Client: An arginine on one of the target's helices meets several residues of my nanobody's CDR2 loop. The target is DNA-directed RNA polymerase subunit Rpo6, from Nitrososphaerota.

Target sequence: MNKEENKEEFKIEVGPSKLTRFERAKIIGSRSLQISLGAPAFIKIPKDINDPIHVAIKELAAGSVPLSIRRAYPNGKSQNIPIEKLL

Starting nanobody: EVQLVESGGGLVQAGGSLRLSCAASGFTVSDFLMDWYRQAPGKQRVVVASILFDGATYYSNSVKGRFTISRDNAKNTVYLQMNSLKPEDTAVYYCAALGRDPRLGRIIEYWGQGTQVTVSS

Consultant: That is Arg24, numbering each chain sequentially rather than by an antibody scheme. The site also includes a helical stretch bearing the target's His54, Ile57, Lys58, Ala61 and Ala62. All structures and binding effects here come from computation, not measurement.

Client: Binder isoleucine 107 to valine changes a CDR3 residue resting against target Ala62. Is it likely to strengthen binding?

Consultant: Yes, likely. Valine still reaches Ala62, although binder Tyr58 loses its hydrogen bond to target Arg24. The contacts don't explain the gain. This candidate becomes the parent sequence, on which further swaps are made.

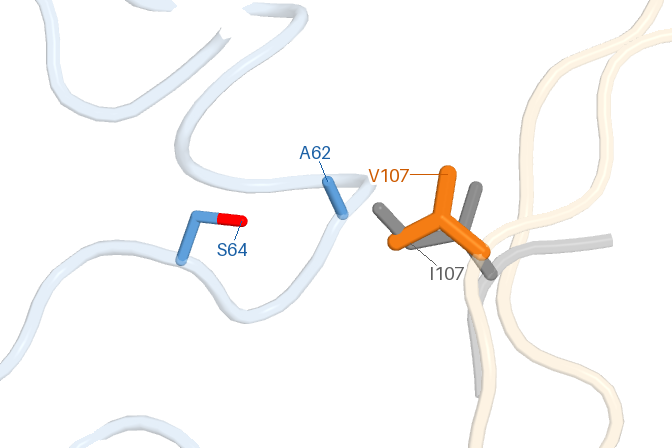
Isoleucine 107 to valine near target Ala62 and Ser64, with the old side chain gray, the new one orange and target residues blue. In every panel, a dashed line is a polar contact in that particular model; some don't hold up in repeat predictions, and the text doesn't count them.

Client: Binder Gly99 only grazes target Ala61. Is glycine 99 to histidine likely to make the binder stickier?

Consultant: No, likely less sticky. Histidine finds no lasting contact with the target, and CDR3 may need glycine's small size or backbone freedom. Glycine stays.

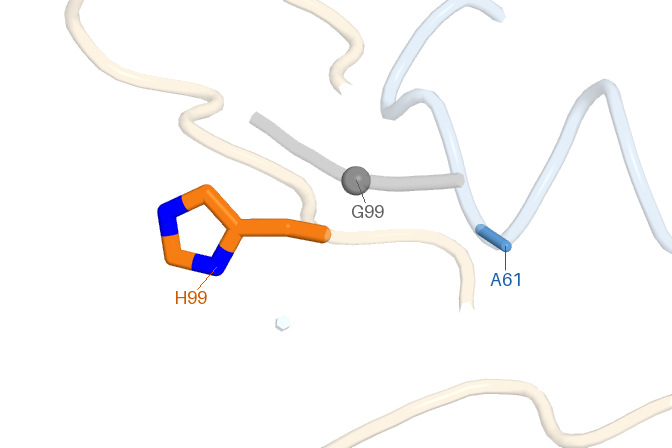
Glycine 99 to histidine, beside target Ala61.

Client: Binder Asp54 lies against target Arg24 and forms a salt bridge with it. Does aspartate 54 to glutamate enhance or diminish binding?

Consultant: Predicted binding is diminished, so aspartate stays. This candidate has no reliable modelled pose. Since the charge is unchanged, side-chain length may matter here.

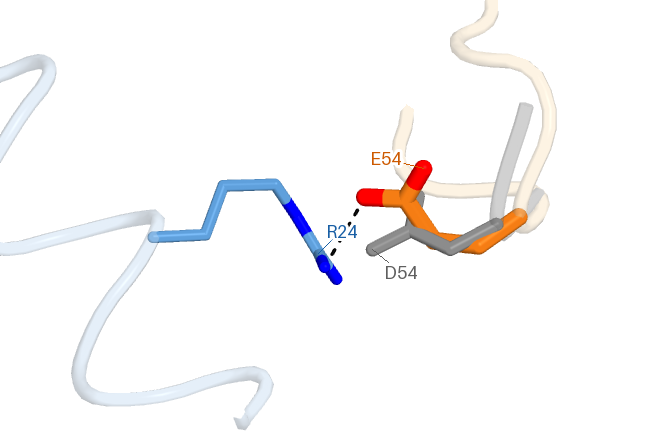
Aspartate 54 to glutamate, beside target Arg24.

Client: In the parent sequence, Ser50 just brushes target His54. Would serine 50 to glutamine help or hurt?

Consultant: It is predicted to hurt. Glutamine hydrogen-bonds to His54 and touches both it and Ile57, but binder Asp54 loses its packing against Arg24. Fitting the longer side chain may disturb its neighbours, so serine remains.

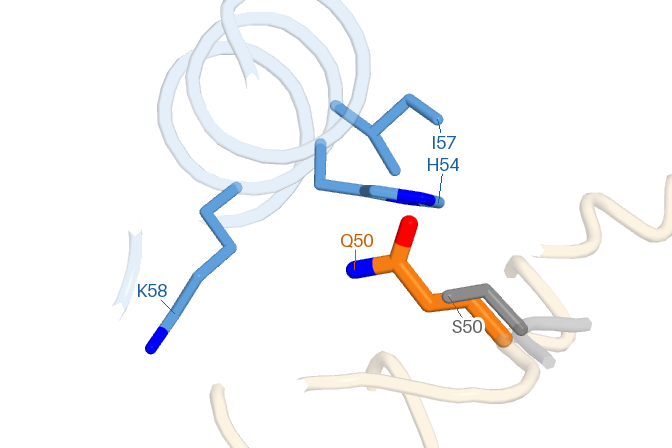
Serine 50 to glutamine, with target His54, Ile57 and Lys58.

Client: Binder Leu33, in CDR1, nestles against target Ile57, Lys58 and Ala61. How does leucine 33 to isoleucine rank against the parent sequence?

Consultant: The parent sequence is expected to bind far more strongly and is kept. No dependable pose emerges. The two residues are equally large, so branching nearer the backbone may be the problem.

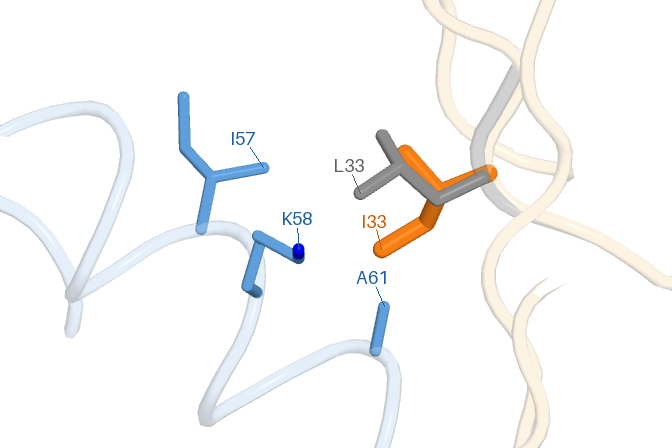
Leucine 33 to isoleucine, laid onto the earlier design's pose, with target Ile57, Lys58 and Ala61.

Client: Binder Ala56, in CDR2, touches target Arg24. Is alanine 56 to glutamine favourable or unfavourable?

Consultant: Unfavourable, by prediction, and it is dropped. The binder's placement is too uncertain to read contacts from, though a flexible polar amide may be a poor match for this spot.

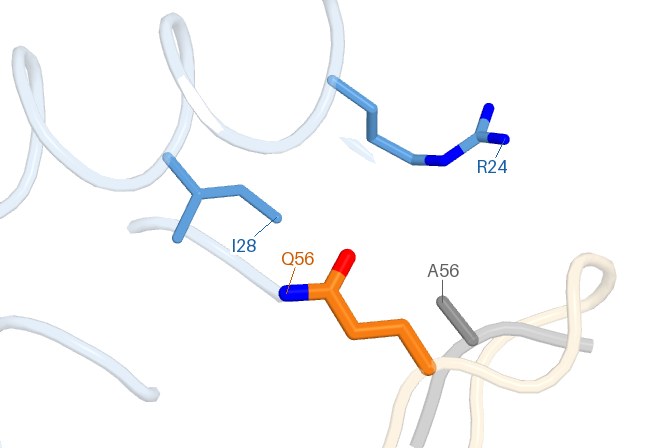
Alanine 56 to glutamine, near target Arg24 and Ile28.

Client: From that same contact with Arg24, is alanine 56 to phenylalanine likely to strengthen binding?

Consultant: Yes, likely by a large margin. The ring spans target Arg24, Ile28 and Ile57, plausibly burying hydrophobic surface that alanine cannot reach. Binder Tyr58 also gains packing and a hydrogen bond with target Asp51, while binder Leu98 leaves Ala62. Phe56 joins Val107 in the parent sequence.

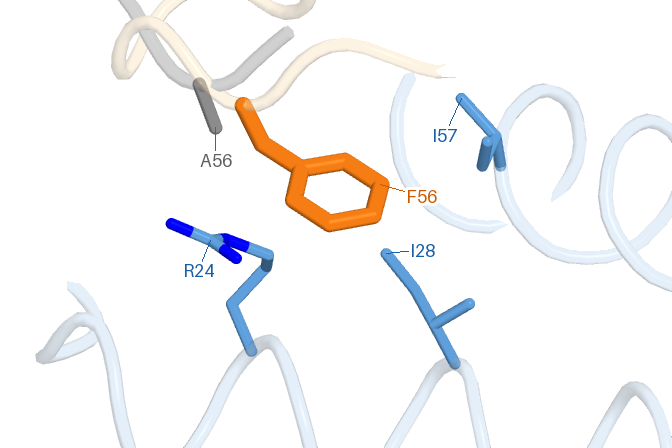
Alanine 56 to phenylalanine, with target Arg24, Ile28 and Ile57.

Client: Aspartate 54 to lysine replaces the binder's salt-bridge partner for Arg24. Is the result likely to be stickier?

Consultant: No, likely less sticky. Lysine hardly meets Arg24, probably because like charges repel. Binder Leu52 and Phe56 also lose Arg24, and Tyr58 its packing on Asp51. Binder Phe53 picks up target Arg24 and Leu60, and binder Gln44 reaches target Ile49, but these apparently don't compensate. Aspartate stays.

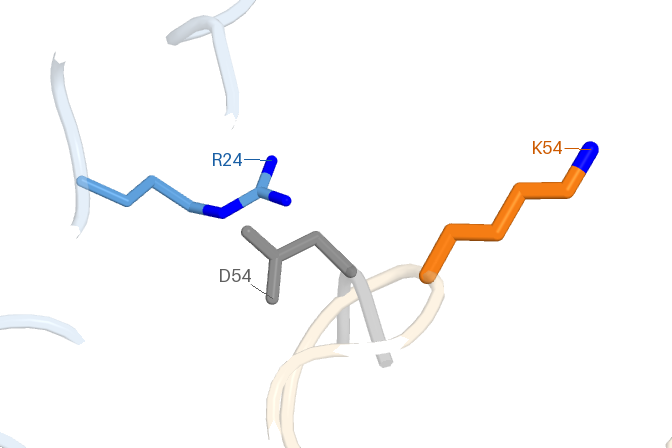
Aspartate 54 to lysine, beside target Arg24.

Client: Binder Arg100, in CDR3, lies against target Ala62 and Gly63 and hydrogen-bonds to their backbone. Is binding enhanced or diminished by arginine 100 to tryptophan?

Consultant: Diminished, in the prediction. Tryptophan touches both residues, and binder Gln44 gains contact with target Lys47, but the backbone hydrogen bonds disappear. That is the probable cost, and arginine is retained.

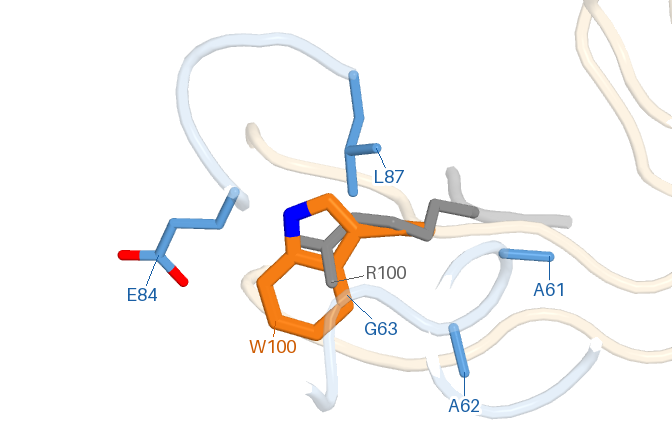
Arginine 100 to tryptophan, near target Ala61, Ala62 and Gly63.

Client: Binder Phe56 covers target Arg24, Ile28 and Ile57. Would phenylalanine 56 to isoleucine help or hurt?

Consultant: It is expected to hurt badly, and is set aside. Isoleucine holds no stable target contact, though binder Leu52 now reaches Ile57. Hydrophobic character alone seems insufficient without the ring's reach.

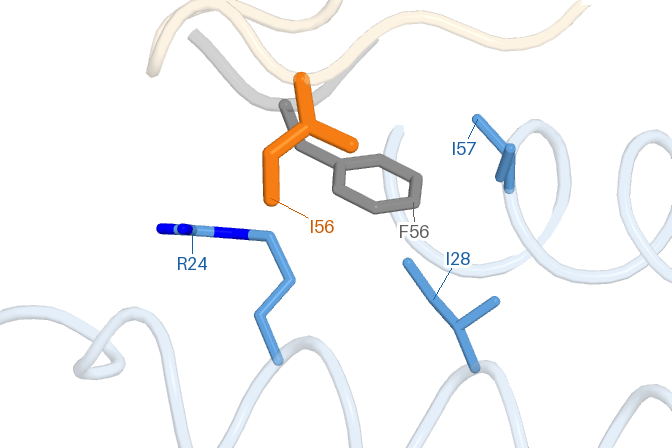
Phenylalanine 56 to isoleucine, with target Arg24, Ile28 and Ile57.

Client: On that same patch, rank phenylalanine 56 to leucine against the parent sequence.

Consultant: The parent sequence has much stronger predicted binding. Leucine merely skims target Arg21, Arg24 and Ile28. Elsewhere, binder Tyr37 gains a hydrogen bond to Lys58, and Leu52 meets Ile57. A broad, flat ring probably fits this patch better than a branched chain, so Phe56 stays.

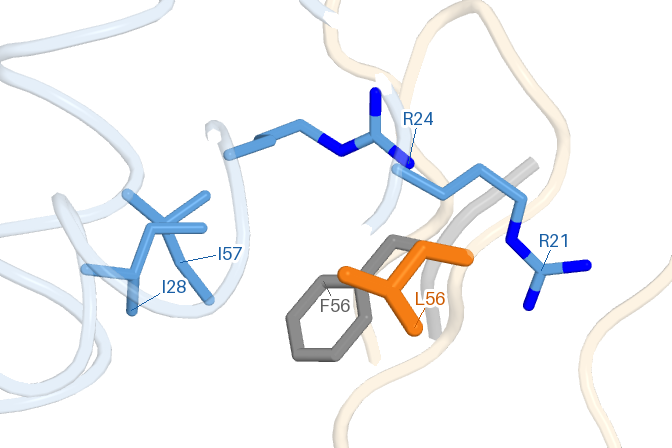
Phenylalanine 56 to leucine, with target Arg21, Arg24, Ile28 and Ile57.

Client: Binder Val107 rests on target Ala62. Is valine 107 to phenylalanine favourable or unfavourable?

Consultant: It is computed to be unfavourable. The ring keeps Ala62 and adds Gly63, so lost contact is no explanation. With valine also ahead of isoleucine, this position may prefer something compact. Valine remains.

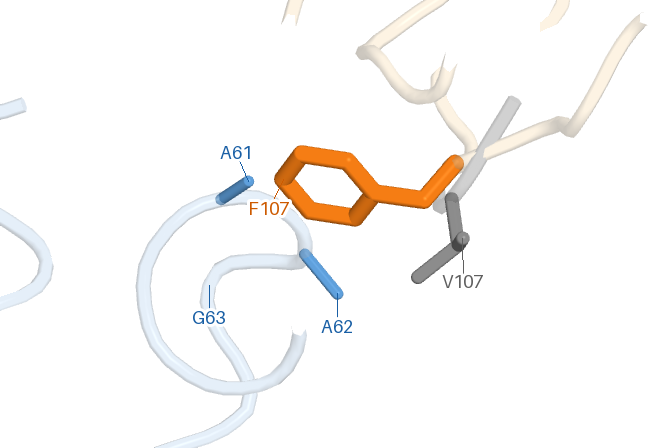
Valine 107 to phenylalanine, near target Ala61, Ala62 and Gly63.

Client: Arginine 100 to tyrosine changes the binder residue bonded to the backbone of Ala62 and Gly63. Is it likely to strengthen binding?

Consultant: No, it probably weakens it. Tyrosine sits against both residues, but its hydroxyl doesn't reproduce the hydrogen bonds. Arginine, which stays, has several donor groups that may suit this backbone better.

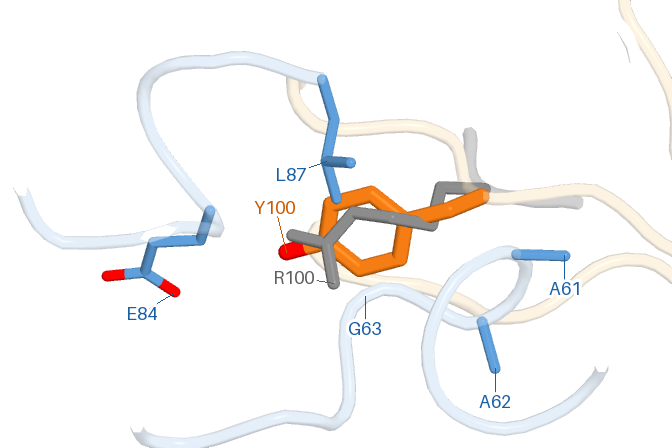
Arginine 100 to tyrosine, near target Ala61, Ala62 and Gly63.

Client: Is leucine 33 to arginine, where the binder meets target Ile57, Lys58 and Ala61, likely to make it stickier?

Consultant: No, likely far less sticky, so leucine is kept. There is no trustworthy pose to inspect, but a positive charge would plausibly sit poorly on a largely nonpolar patch beside Lys58.

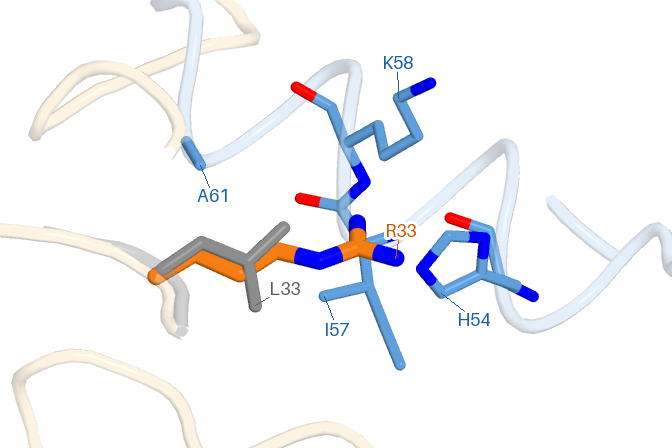
Leucine 33 to arginine, laid onto the earlier design's pose, with target His54, Ile57, Lys58 and Ala61.

Client: Back at the binder's contact with Ala62 and Gly63, does arginine 100 to isoleucine enhance or diminish binding?

Consultant: Predicted binding is greatly diminished, and the pose is uncertain. Isoleucine's short, branched side chain cannot donate hydrogen bonds and might also distort the loop. The parent sequence stands.

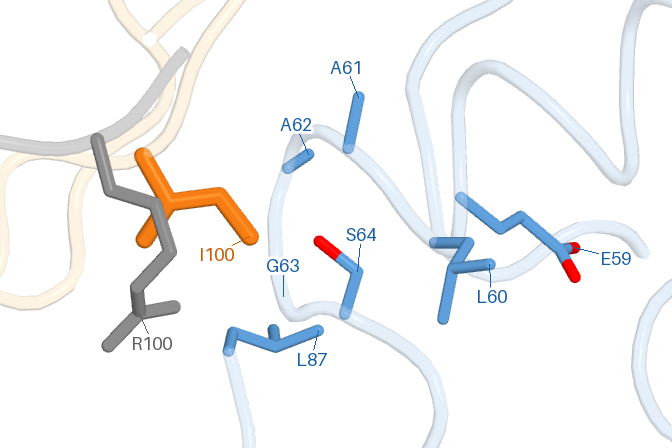
Arginine 100 to isoleucine, laid onto the earlier design's pose, with target Glu59 through Ser64 and Leu87.

Client: Would arginine 100 to methionine help or hurt at that same stretch of target backbone?

Consultant: Hurt, according to the prediction. Methionine preserves the packing against Ala62 and Gly63 without the hydrogen bonds, suggesting that length and flexibility supply only part of what arginine offers. Arginine stays.

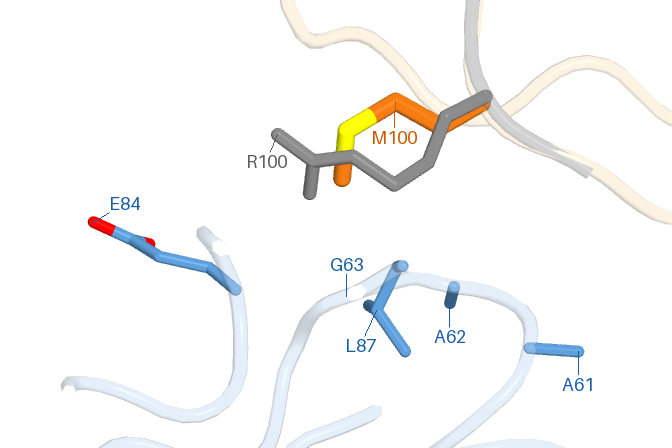
Arginine 100 to methionine, near target Ala61, Ala62 and Gly63.

Client: Binder Tyr58 lies across target Asp51, Ile53, His54 and Ile57, and hydrogen-bonds to Asp51. Is tyrosine 58 to phenylalanine favourable or unfavourable?

Consultant: Neither; it looks neutral in the prediction. Phenylalanine loses the hydrogen bond but touches the same residues, so the ring probably matters more than the hydroxyl. The parent sequence keeps tyrosine.

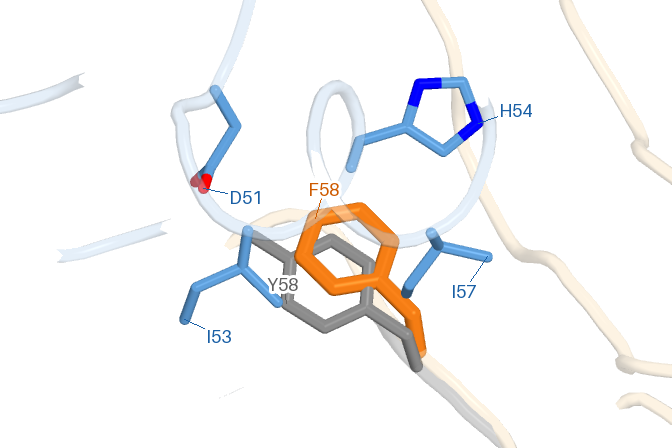
Tyrosine 58 to phenylalanine, with target Asp51, Ile53, His54 and Ile57.

Client: Binder Leu52, in CDR2, leans on target Arg24. Which binds more strongly, the leucine 52 to phenylalanine candidate or the parent sequence?

Consultant: The candidate is predicted to be stronger. Its ring keeps Arg24 and extends to target Leu60 and Ala61, probably covering more nonpolar surface. Binder Tyr37 gains a hydrogen bond to Lys58, while Phe56 gives up Ile28. Phe52 is carried forward.

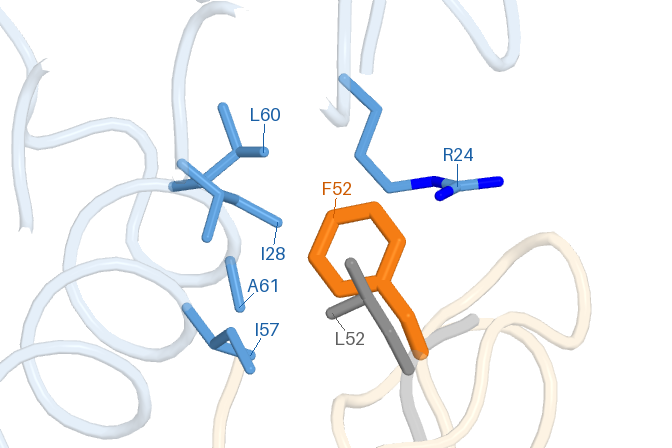
Leucine 52 to phenylalanine, with target Arg24, Ile28, Ile57, Leu60 and Ala61.

Client: With Phe52 in place, binder Leu33 still contacts target Ile57, Lys58 and Ala61. Is leucine 33 to isoleucine likely to strengthen binding in this setting?

Consultant: No, it probably weakens it severely, and again no reliable pose emerges. The same result in both backgrounds suggests that leucine's particular shape matters, and it stays.

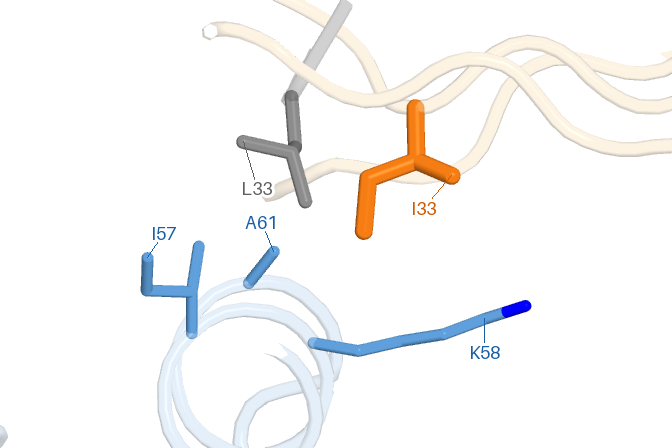
Leucine 33 to isoleucine, with target Ile57, Lys58 and Ala61.

Client: Which design comes out best overall?

Consultant: The one combining isoleucine 107 to valine, alanine 56 to phenylalanine and leucine 52 to phenylalanine. Its predicted binding is far better than the starting nanobody's, and its interface is modelled with confidence.

Final sequence: EVQLVESGGGLVQAGGSLRLSCAASGFTVSDFLMDWYRQAPGKQRVVVASIFFDGFTYYSNSVKGRFTISRDNAKNTVYLQMNSLKPEDTAVYYCAALGRDPRLGRVIEYWGQGTQVTVSS

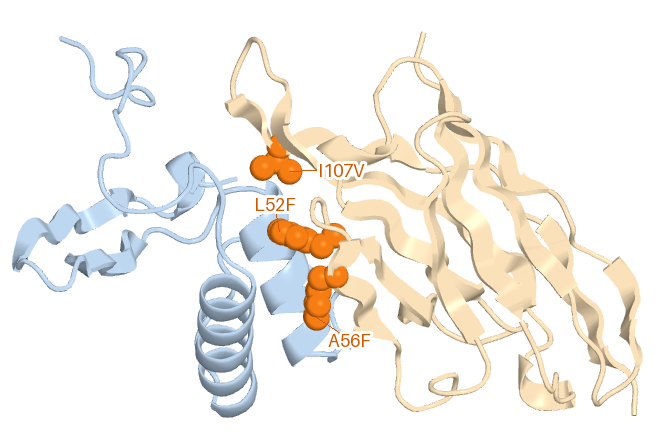
The whole final complex, with the target pale blue, the binder pale orange and side chains that differ from the start as orange spheres.

Client: So what does this target want from a binder?

Consultant: The predictions favour an aromatic CDR2. Phenylalanines at binder positions 52 and 56 both meet target Arg24 and reach nearby hydrophobic residues, while Asp54 supplies the opposite charge. At 58, either tyrosine or phenylalanine covers target Ile53, His54 and Ile57. In the other loops, they favour leucine at 33 against Ile57, Lys58 and Ala61, a compact valine at 107, and arginine at 100 to hydrogen-bond with the target backbone at Ala62.

Polar contacts complete the modelled interface. Binder Asp35 and Ser50 hydrogen-bond to target His54, binder Gln44 to target Asp48, and binder Tyr37 to target Lys58, which also forms a salt bridge with binder Glu109. Of these binder positions only 50 is varied, so the importance of the rest is untested.

The predictions argue against isoleucine or arginine at 33, glutamate or lysine at 54, glutamine or branched aliphatic residues at 56, and hydrophobic or aromatic replacements for Arg100. They also disfavour the bulkier residues tried at 50, 99 and 107, even where those touch more of the target.